The binder covered a mixed surface of the TonB-like protein from Gallaecimonas pentaromativorans: a strand near the C terminus, the loop following it, and one face of a neighboring helix.

Target sequence: MKRILLPALLALAGCSEQPEPQACQGLAACAAQMQQRVVSHADWVCHPELAQYLVVVTVRLDRQGQALGLGVSHSSGNSMVDNQSLEAVQQSLPLYEVSSLSDADFAEASEINFTFAGLDR

Starting minibinder, 92 residues: NPFPIEKVEGEPLSYPYLFNMKKGKIYIEEMVFKTSKGVYRFIFVEENGELSLEFLEEIEEEIKEYFGEEDEELKEFLKKLRKQYKKVLELQ

Predicted starting complex, target first:
């Protein structure tokens, strides 16, 4: 089995940073970059009182990273959490990193499930 | 084969969160969490989908070897992560 380690220079985004656009190489690096940008827009994950919620947002992408479809595929049961998670993905568009992928890798990245969850018991 | 948990400097910028990108080939976990001993970052990127509950259990068993001592807070974090990962698997 081969494990791919992301470079340490990738910032932990969380609540306060939005990374600048950068070129990326390969599916793993591009996915990590897209994840970090999306999470940087998800303000609710910074609130411990909301850490029990889990929401899945699904996006379908064209080759330029624009959304062909976008929606909450699994509701948290909290409309504010659902809406803020949906907005976090919307604010991250276009997910331009997909334009640098091979055709085979893009086929795999053309539909993405963004799962936002905290650690709660 | 680096251990997926490292101690980092500074205050955490976020509370623990789980993110995955479901595809046939890649699944990404990245979390930042705080304990009484410091701030830690968990990073796991798996192109072939081999992040598993067994892997997380193995990491828990290796804490003493990697950090030089048992650490109940890290073990509790890994237990919480396994519980949350089970929820994620149910959605797939």
């Amino acid at each position: 089995m081969k494990r791919i380690l992301l470079p340490a220079l990738l910032a932990l985004a969380g609540c306060s940073e939005q990374p600048e656009p950068q070129a990326c190489q390969g599916l793993a690096a591009c996915a990590a970059q897209m994840q970090q940008r999306v999470v940087s827009h998800a303000d609710w994950v910074c609130h411990p009182e909301l850490a029990q919620y889990l929401v899945v947002v699904t996006v379908r992408l064209d080759r330029q990273g624009q959304a062909l479809g976008l929606g909450v595929s699994h509701s948290s049961g909290n409309s504010m959490v659902d809406n803020q998670s949906l907005e976090a993905v919307q604010q991250s568009l276009p997910l331009y990193e997909v334009s640098s992928l091979s055709d085979a890798d893009f086929a795999e990245a053309s539909e993405i499930n963004f799962t936002f969850a905290g650690l709660d018991r | 084969n680096p251990f997926p948990i490292e101690k980092v400097e500074g205050e955490p910028l976020s509370y623990p969160y789980l993110f995955n990108m479901k595809k046939g080939k890649i699944y990404i976990e990245e979390m930042v969490f705080k304990t009484s001993k410091g701030v830690y970052r968990f990073i796991f990127v798996e192109e072939n989908g081999e992040l598993s509950l067994e892997f997380l259990e193995e990491i828990e068993e290796e804490i003493k070897e990697y950090f030089g001592e048992e650490d109940e807070e890290l073990k509790e974090f890994l237990k919480k992560l396994r519980k949350q990962y089970k929820k994620v698997l149910e959605l797939q």

At the start, the binder's first strand lay along target residues I112 to A117. Its second strand met the target helix from L27 to Q35, and its second helix reached L119, L54 and H74. All structures and binding effects here were computed, so they are plausible estimates rather than measurements. Each mutant was built on the best design so far, called the template.

## Mutant 1: P16F

P16, in the binder's first strand, rested against target L119. The binder bearing P16F was predicted to outperform the starting design and became the template. F16 kept L119, added packing against target A117 and formed a backbone hydrogen bond with it. The pose shifted, pairing the backbone of binder S14 with L119 and bringing binder L13 against target P48 and D120. Proline lacks an amide hydrogen, so replacing it probably let the strand pairing extend.

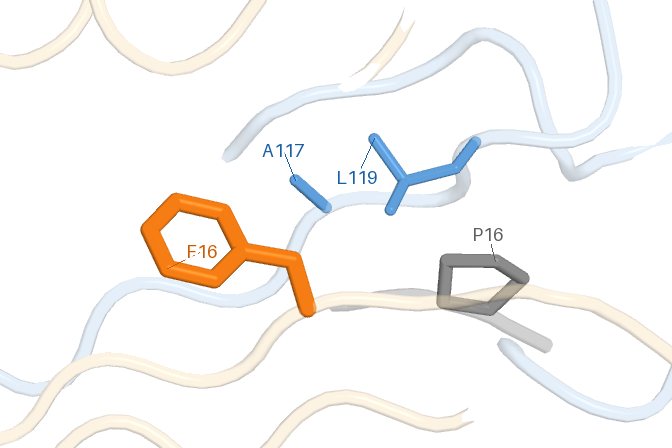
P16F beside target A117 and L119, with the old binder laid onto the new pose, the old side chain gray, the new one orange and target residues blue. Throughout, dashed lines are the polar contacts of just the one model drawn; a bond that most other predictions lack is treated as absent in the text.

## Mutant 2: F55W

F55, in the binder's first helix, had no consistent contact with the target. Here F55W kept predicted binding steady, and the template stayed unchanged. Tryptophan found no lasting partner either, so the larger ring presumably had little to offer the interface.

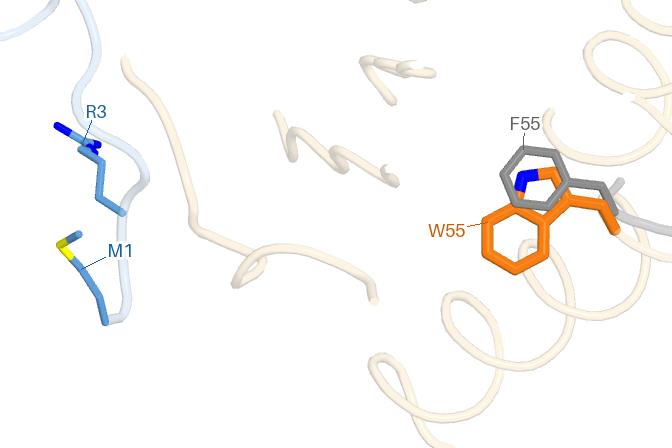
F55W with target M1 and R3.

## Mutant 3: Y17F

Binder Y17, in the first strand, lay against target V39, A42, V45 and F116 and hydrogen-bonded to the A42 backbone. Swapped into the template, the Y17F change did not appreciably alter modelled binding and was not kept. Phenylalanine preserved the packing without the hydrogen bond, suggesting that the ring mattered more than the hydroxyl on this hydrophobic patch.

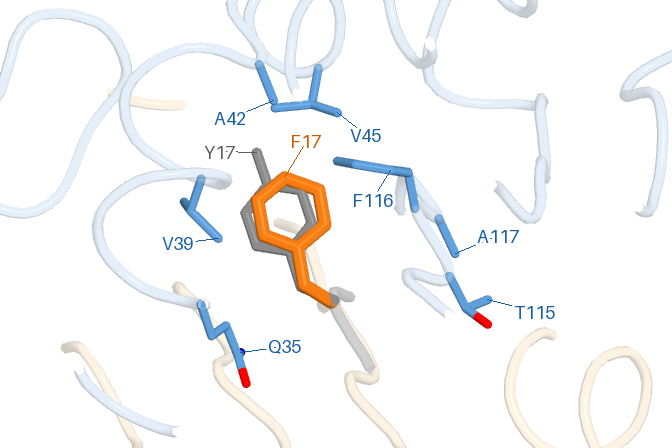
Y17F among target residues including V39, A42, V45 and F116.

## Mutant 4: E46L

E46, in the binder's third strand, touched target M1. E46L rendered the binder neither more nor less potent in the prediction and was set aside. Leucine made no persistent target contact, while the binder shifted and its F3 reached target A32. The contact with the target's N terminus appeared dispensable.

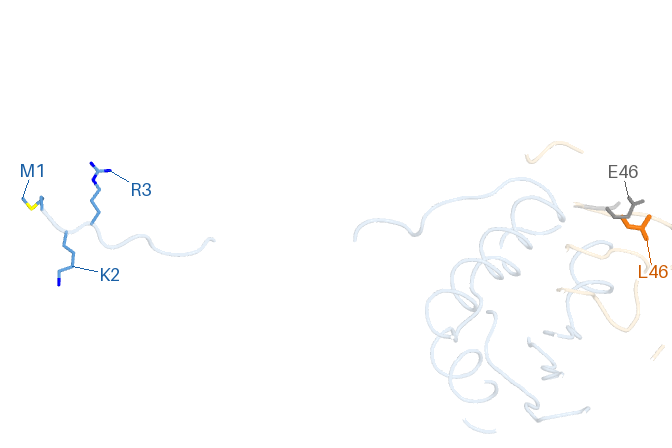
E46L with target M1, K2 and R3.

## Mutant 5: L91Q

L91, near the end of the binder's second helix, leaned on target H74. The computed verdict on L91Q was strongly affinity-reducing, and leucine stayed. The mutant could not be placed reliably on the target, leaving no new contacts to interpret. Polar glutamine may have been a poor substitute for a nonpolar side chain holding down this end of the helix.

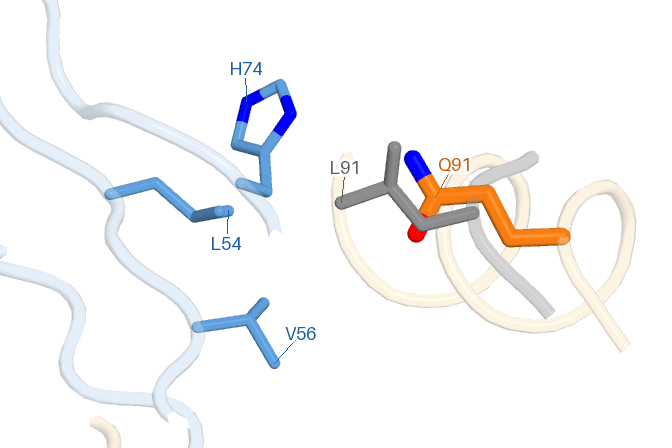
L91Q laid onto the template's pose, with target L54, V56 and H74.

## Mutant 6: V45S

Binder V45, in the third strand, only grazed target K2, R3 and I4. The binder bearing V45S fell far short of the template in predicted binding and was dropped. Serine had no stable target contact, and the pose moved. Binder L13 lost target C46, P48 and D120, although contacts appeared elsewhere, including binder M21 with target I112. Valine favors strands more than serine does, so it may have supported the sheet that presented the interface.

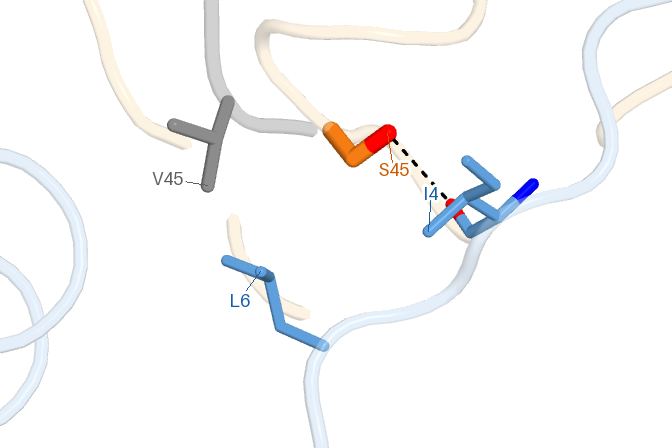
V45S with target I4 and L6.

## Mutant 7: E30Q

E30, in the binder's second strand, lay just within reach of target Q35 and V39. Here E30Q left computed binding about level, and glutamate was retained. Glutamine brushed the same residues just as lightly, which suggested that the charge counted for little beside these neutral partners.

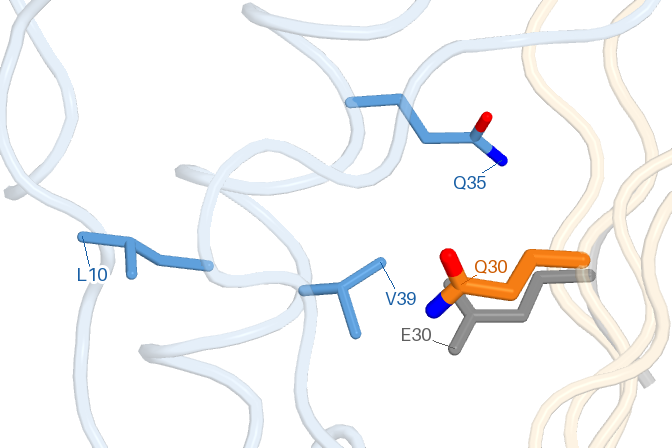
E30Q with target L10, Q35 and V39.

## Mutant 8: V88H

V88, in the binder's second helix, made only glancing contact with target L54 and T115. Introduced into the template, V88H was predicted to impair binding severely and was discarded. Histidine pressed against T115 and the binder moved, its Q84 gaining a hydrogen bond to the target Y53 backbone while its L13 lost target C46, P48 and D120. The bulkier, more polar ring probably could not fit without displacing the binder.

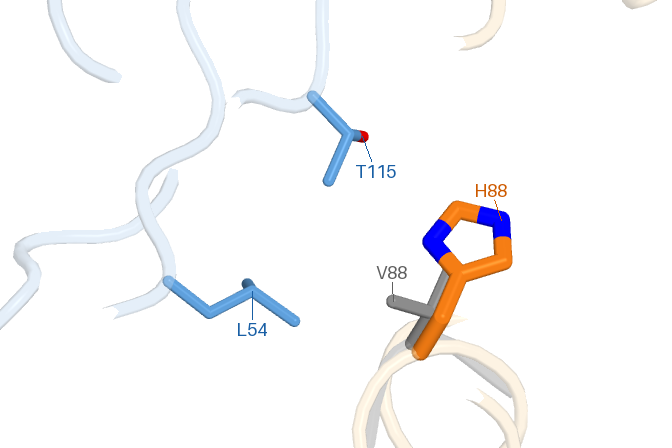
V88H with target L54 and T115.

## Mutant 9: E47I

E47, in the binder's third strand, sat against target A28. E47I rendered the binder far less potent in the model and was not carried forward. No dependable bound arrangement emerged. Isoleucine generally suits strands and could pack against alanine, so the old contact did not explain a loss this large.

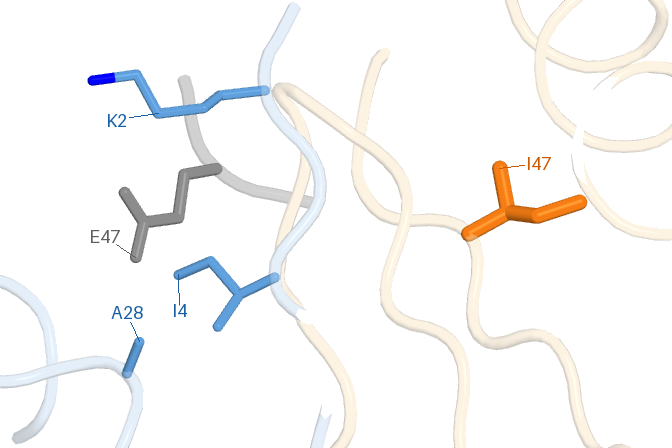
E47I laid onto the template's pose, with target K2, I4 and A28.

## Mutant 10: M21W

M21, at the end of the binder's first strand, contacted target L27, E108 and A109. The prediction for M21W was affinity-neutral, so methionine remained. Tryptophan kept L27 and A109, left E108 and reached target A31, M34 and I112. Meanwhile binder F19 lost M34. The large ring may partly have taken over its neighbor's surface, redistributing the packing for no net gain.

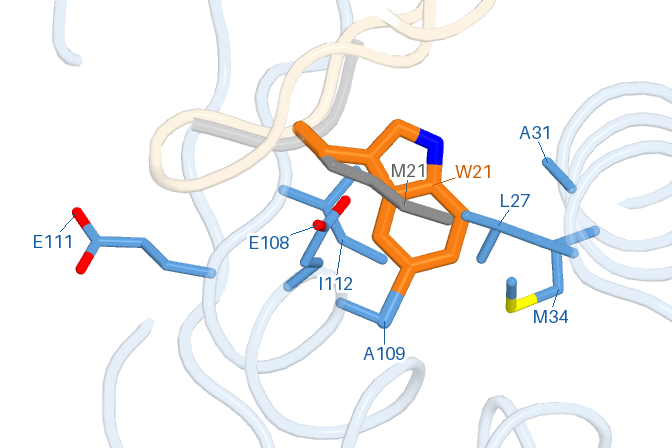
M21W among target residues including L27, A31, M34, A109 and I112.

## Mutant 11: E62P

E62, in the binder's first helix, scarcely reached target R3. The binder bearing E62P was predicted to underperform the template by a wide margin and was dropped. Its position on the target was too uncertain to assign contacts. Proline interrupts helical hydrogen bonding, so damage to the binder's fold seemed a likelier cause than the loss of a marginal contact.

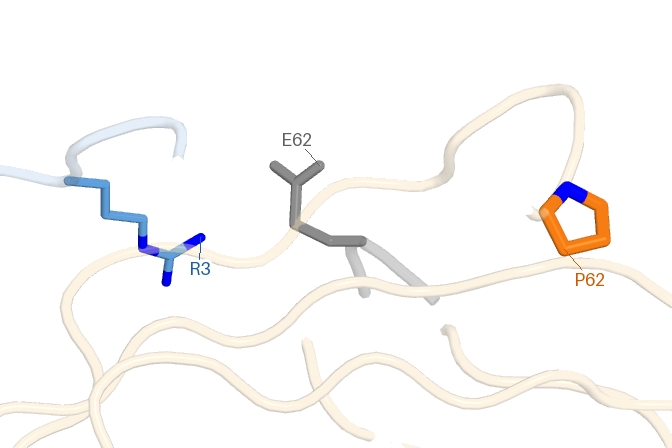
E62P laid onto the template's pose, with target R3.

## Mutant 12: G24E

G24, in the loop between the binder's first two strands, had no regular target partner. Here G24E lowered predicted binding, and glycine was kept. The new glutamate lay against target E108, bringing negative charges together. Repulsion was the likely cause, although the turn may also have needed glycine's backbone freedom.

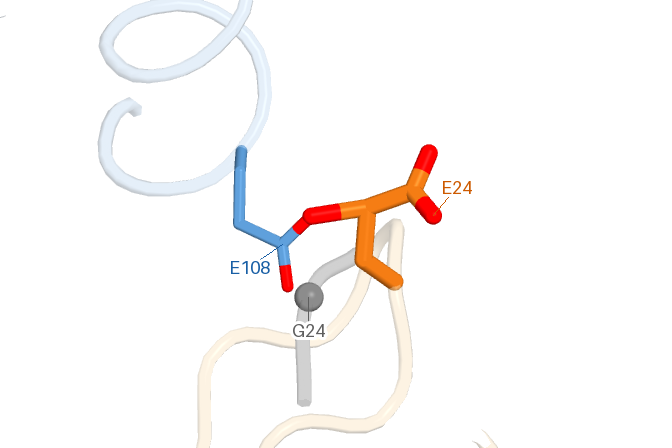
G24E with target E108.

## Mutant 13: N20E

N20, in the binder's first strand, shared a backbone hydrogen bond with target N113. Swapped into the template, the N20E change boosted modelled binding and was carried forward with P16F. Glutamate kept the same bond. Binder K80 and Q84 gained packing against target L119 and A117, respectively, while binder I28 lost target Q35 and binder E47 lost target A28. The second helix may have settled more favorably, but the contacts of E20 itself did not explain the gain.

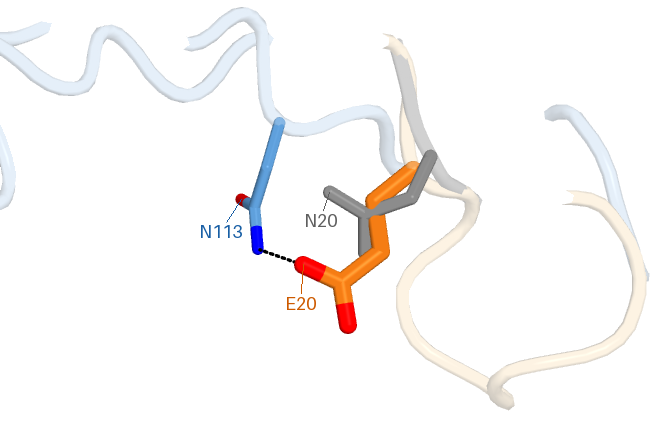
N20E with target N113.

## Mutant 14: S14A

S14, in the loop before the binder's first strand, touched target L119 and paired with its backbone. S14A made the binder less potent by prediction, so serine stayed. Alanine preserved both interactions. Among scattered shifts elsewhere, binder R41 lost target A11, and binder K80 lost a hydrogen bond to the target R121 backbone. The local contacts gave no explanation, though serine's hydroxyl may have helped shape the loop.

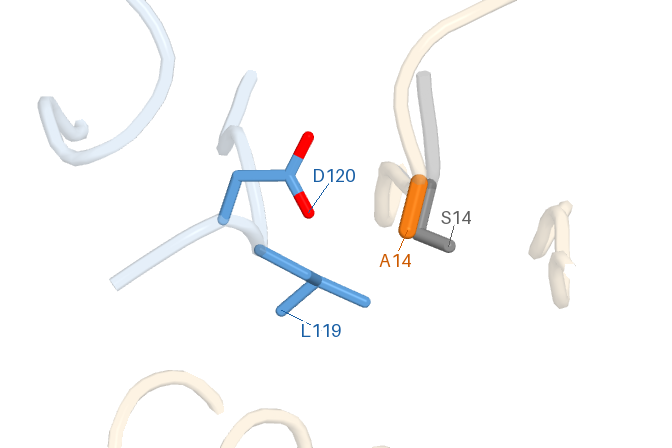
S14A with target L119 and D120.

## Mutant 15: L91Y

Binder L91 still rested on target H74 in the template. The computed assessment of L91Y was sharply affinity-reducing, and the change was discarded. Tyrosine kept H74 and also reached target L54, so touching more of the target was no guarantee of improvement. Together with L91Q, this suggested a preference for leucine's aliphatic shape over either a polar amide or a large phenolic ring.

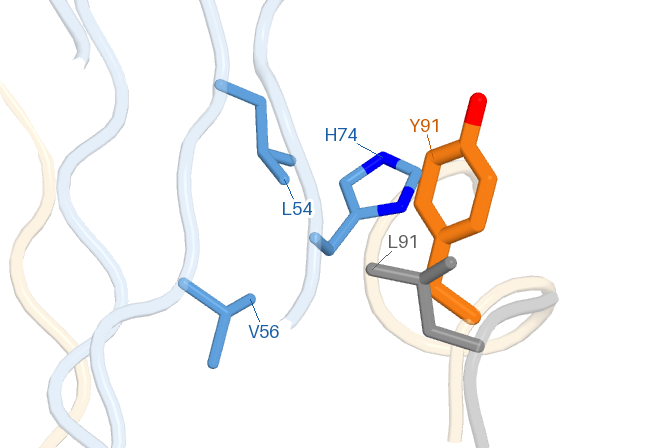
L91Y with target L54, V56 and H74.

## Mutant 16: F19M

Binder F19, in the first strand, sat between A31, M34 and Q35 of the target helix and I112 and F114 of the target strand. The binder bearing F19M outperformed the template in predicted binding and replaced it. Methionine kept all those partners, and its backbone gained a hydrogen bond to Q35. Binder Y15 also picked up target A51, F116 and A117. A flexible side chain probably let the strand seat more snugly. The R41 and K80 contacts lost with S14A disappeared here too, making them a doubtful explanation for that earlier result.

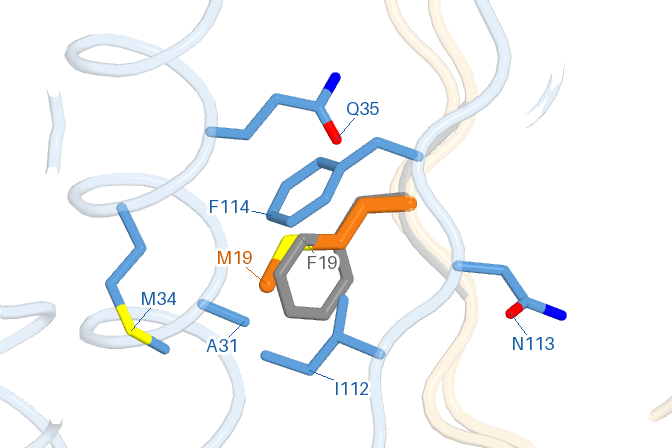
F19M with target A31, M34, Q35, I112, N113 and F114.

## The resulting design

The best design carried P16F/F19M/N20E. It was predicted to bind far better than the starting design, and its interface was modelled with confidence.

Final sequence: NPFPIEKVEGEPLSYFYLMEMKKGKIYIEEMVFKTSKGVYRFIFVEENGELSLEFLEEIEEEIKEYFGEEDEELKEFLKKLRKQYKKVLELQ

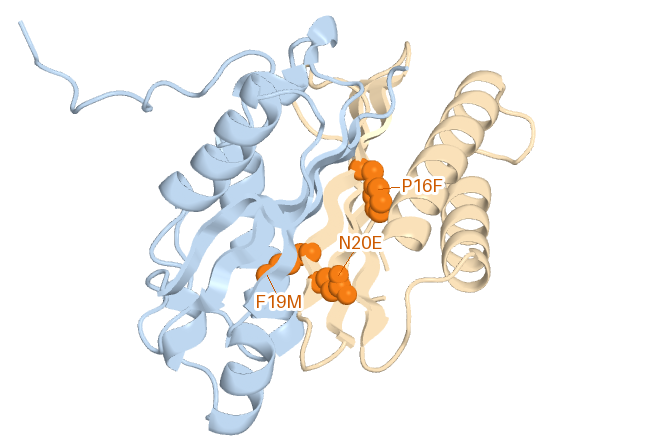
The whole final complex, with the target pale blue, the binder pale orange and the side chains of P16F/F19M/N20E as orange spheres.

## What this target wanted

The predictions favored a binder strand paired along the target's backbone, with binder S14, F16, L18, E20 and K22 bonded to target L119, A117, T115, N113 and E111, respectively. Along this stretch of the binder, they preferred serine to alanine at 14, phenylalanine to proline at 16 and glutamate to asparagine at 20. Hydrophobic side chains filled the groove between the target's strand and helix: tyrosine or phenylalanine at binder position 17, flexible methionine at 19, and methionine or tryptophan at 21.

On the binder's second helix, F77, K80 and Q84 covered target L119, and the predictions favored compact valine at 88 and leucine at 91. They disfavored histidine at 88, glutamine or tyrosine at 91, and an acidic residue at 24 beside target E108. They also argued against V45S, E47I and E62P in the binder's supporting strand and helix, where limited contact with the target did not make a position safe to change.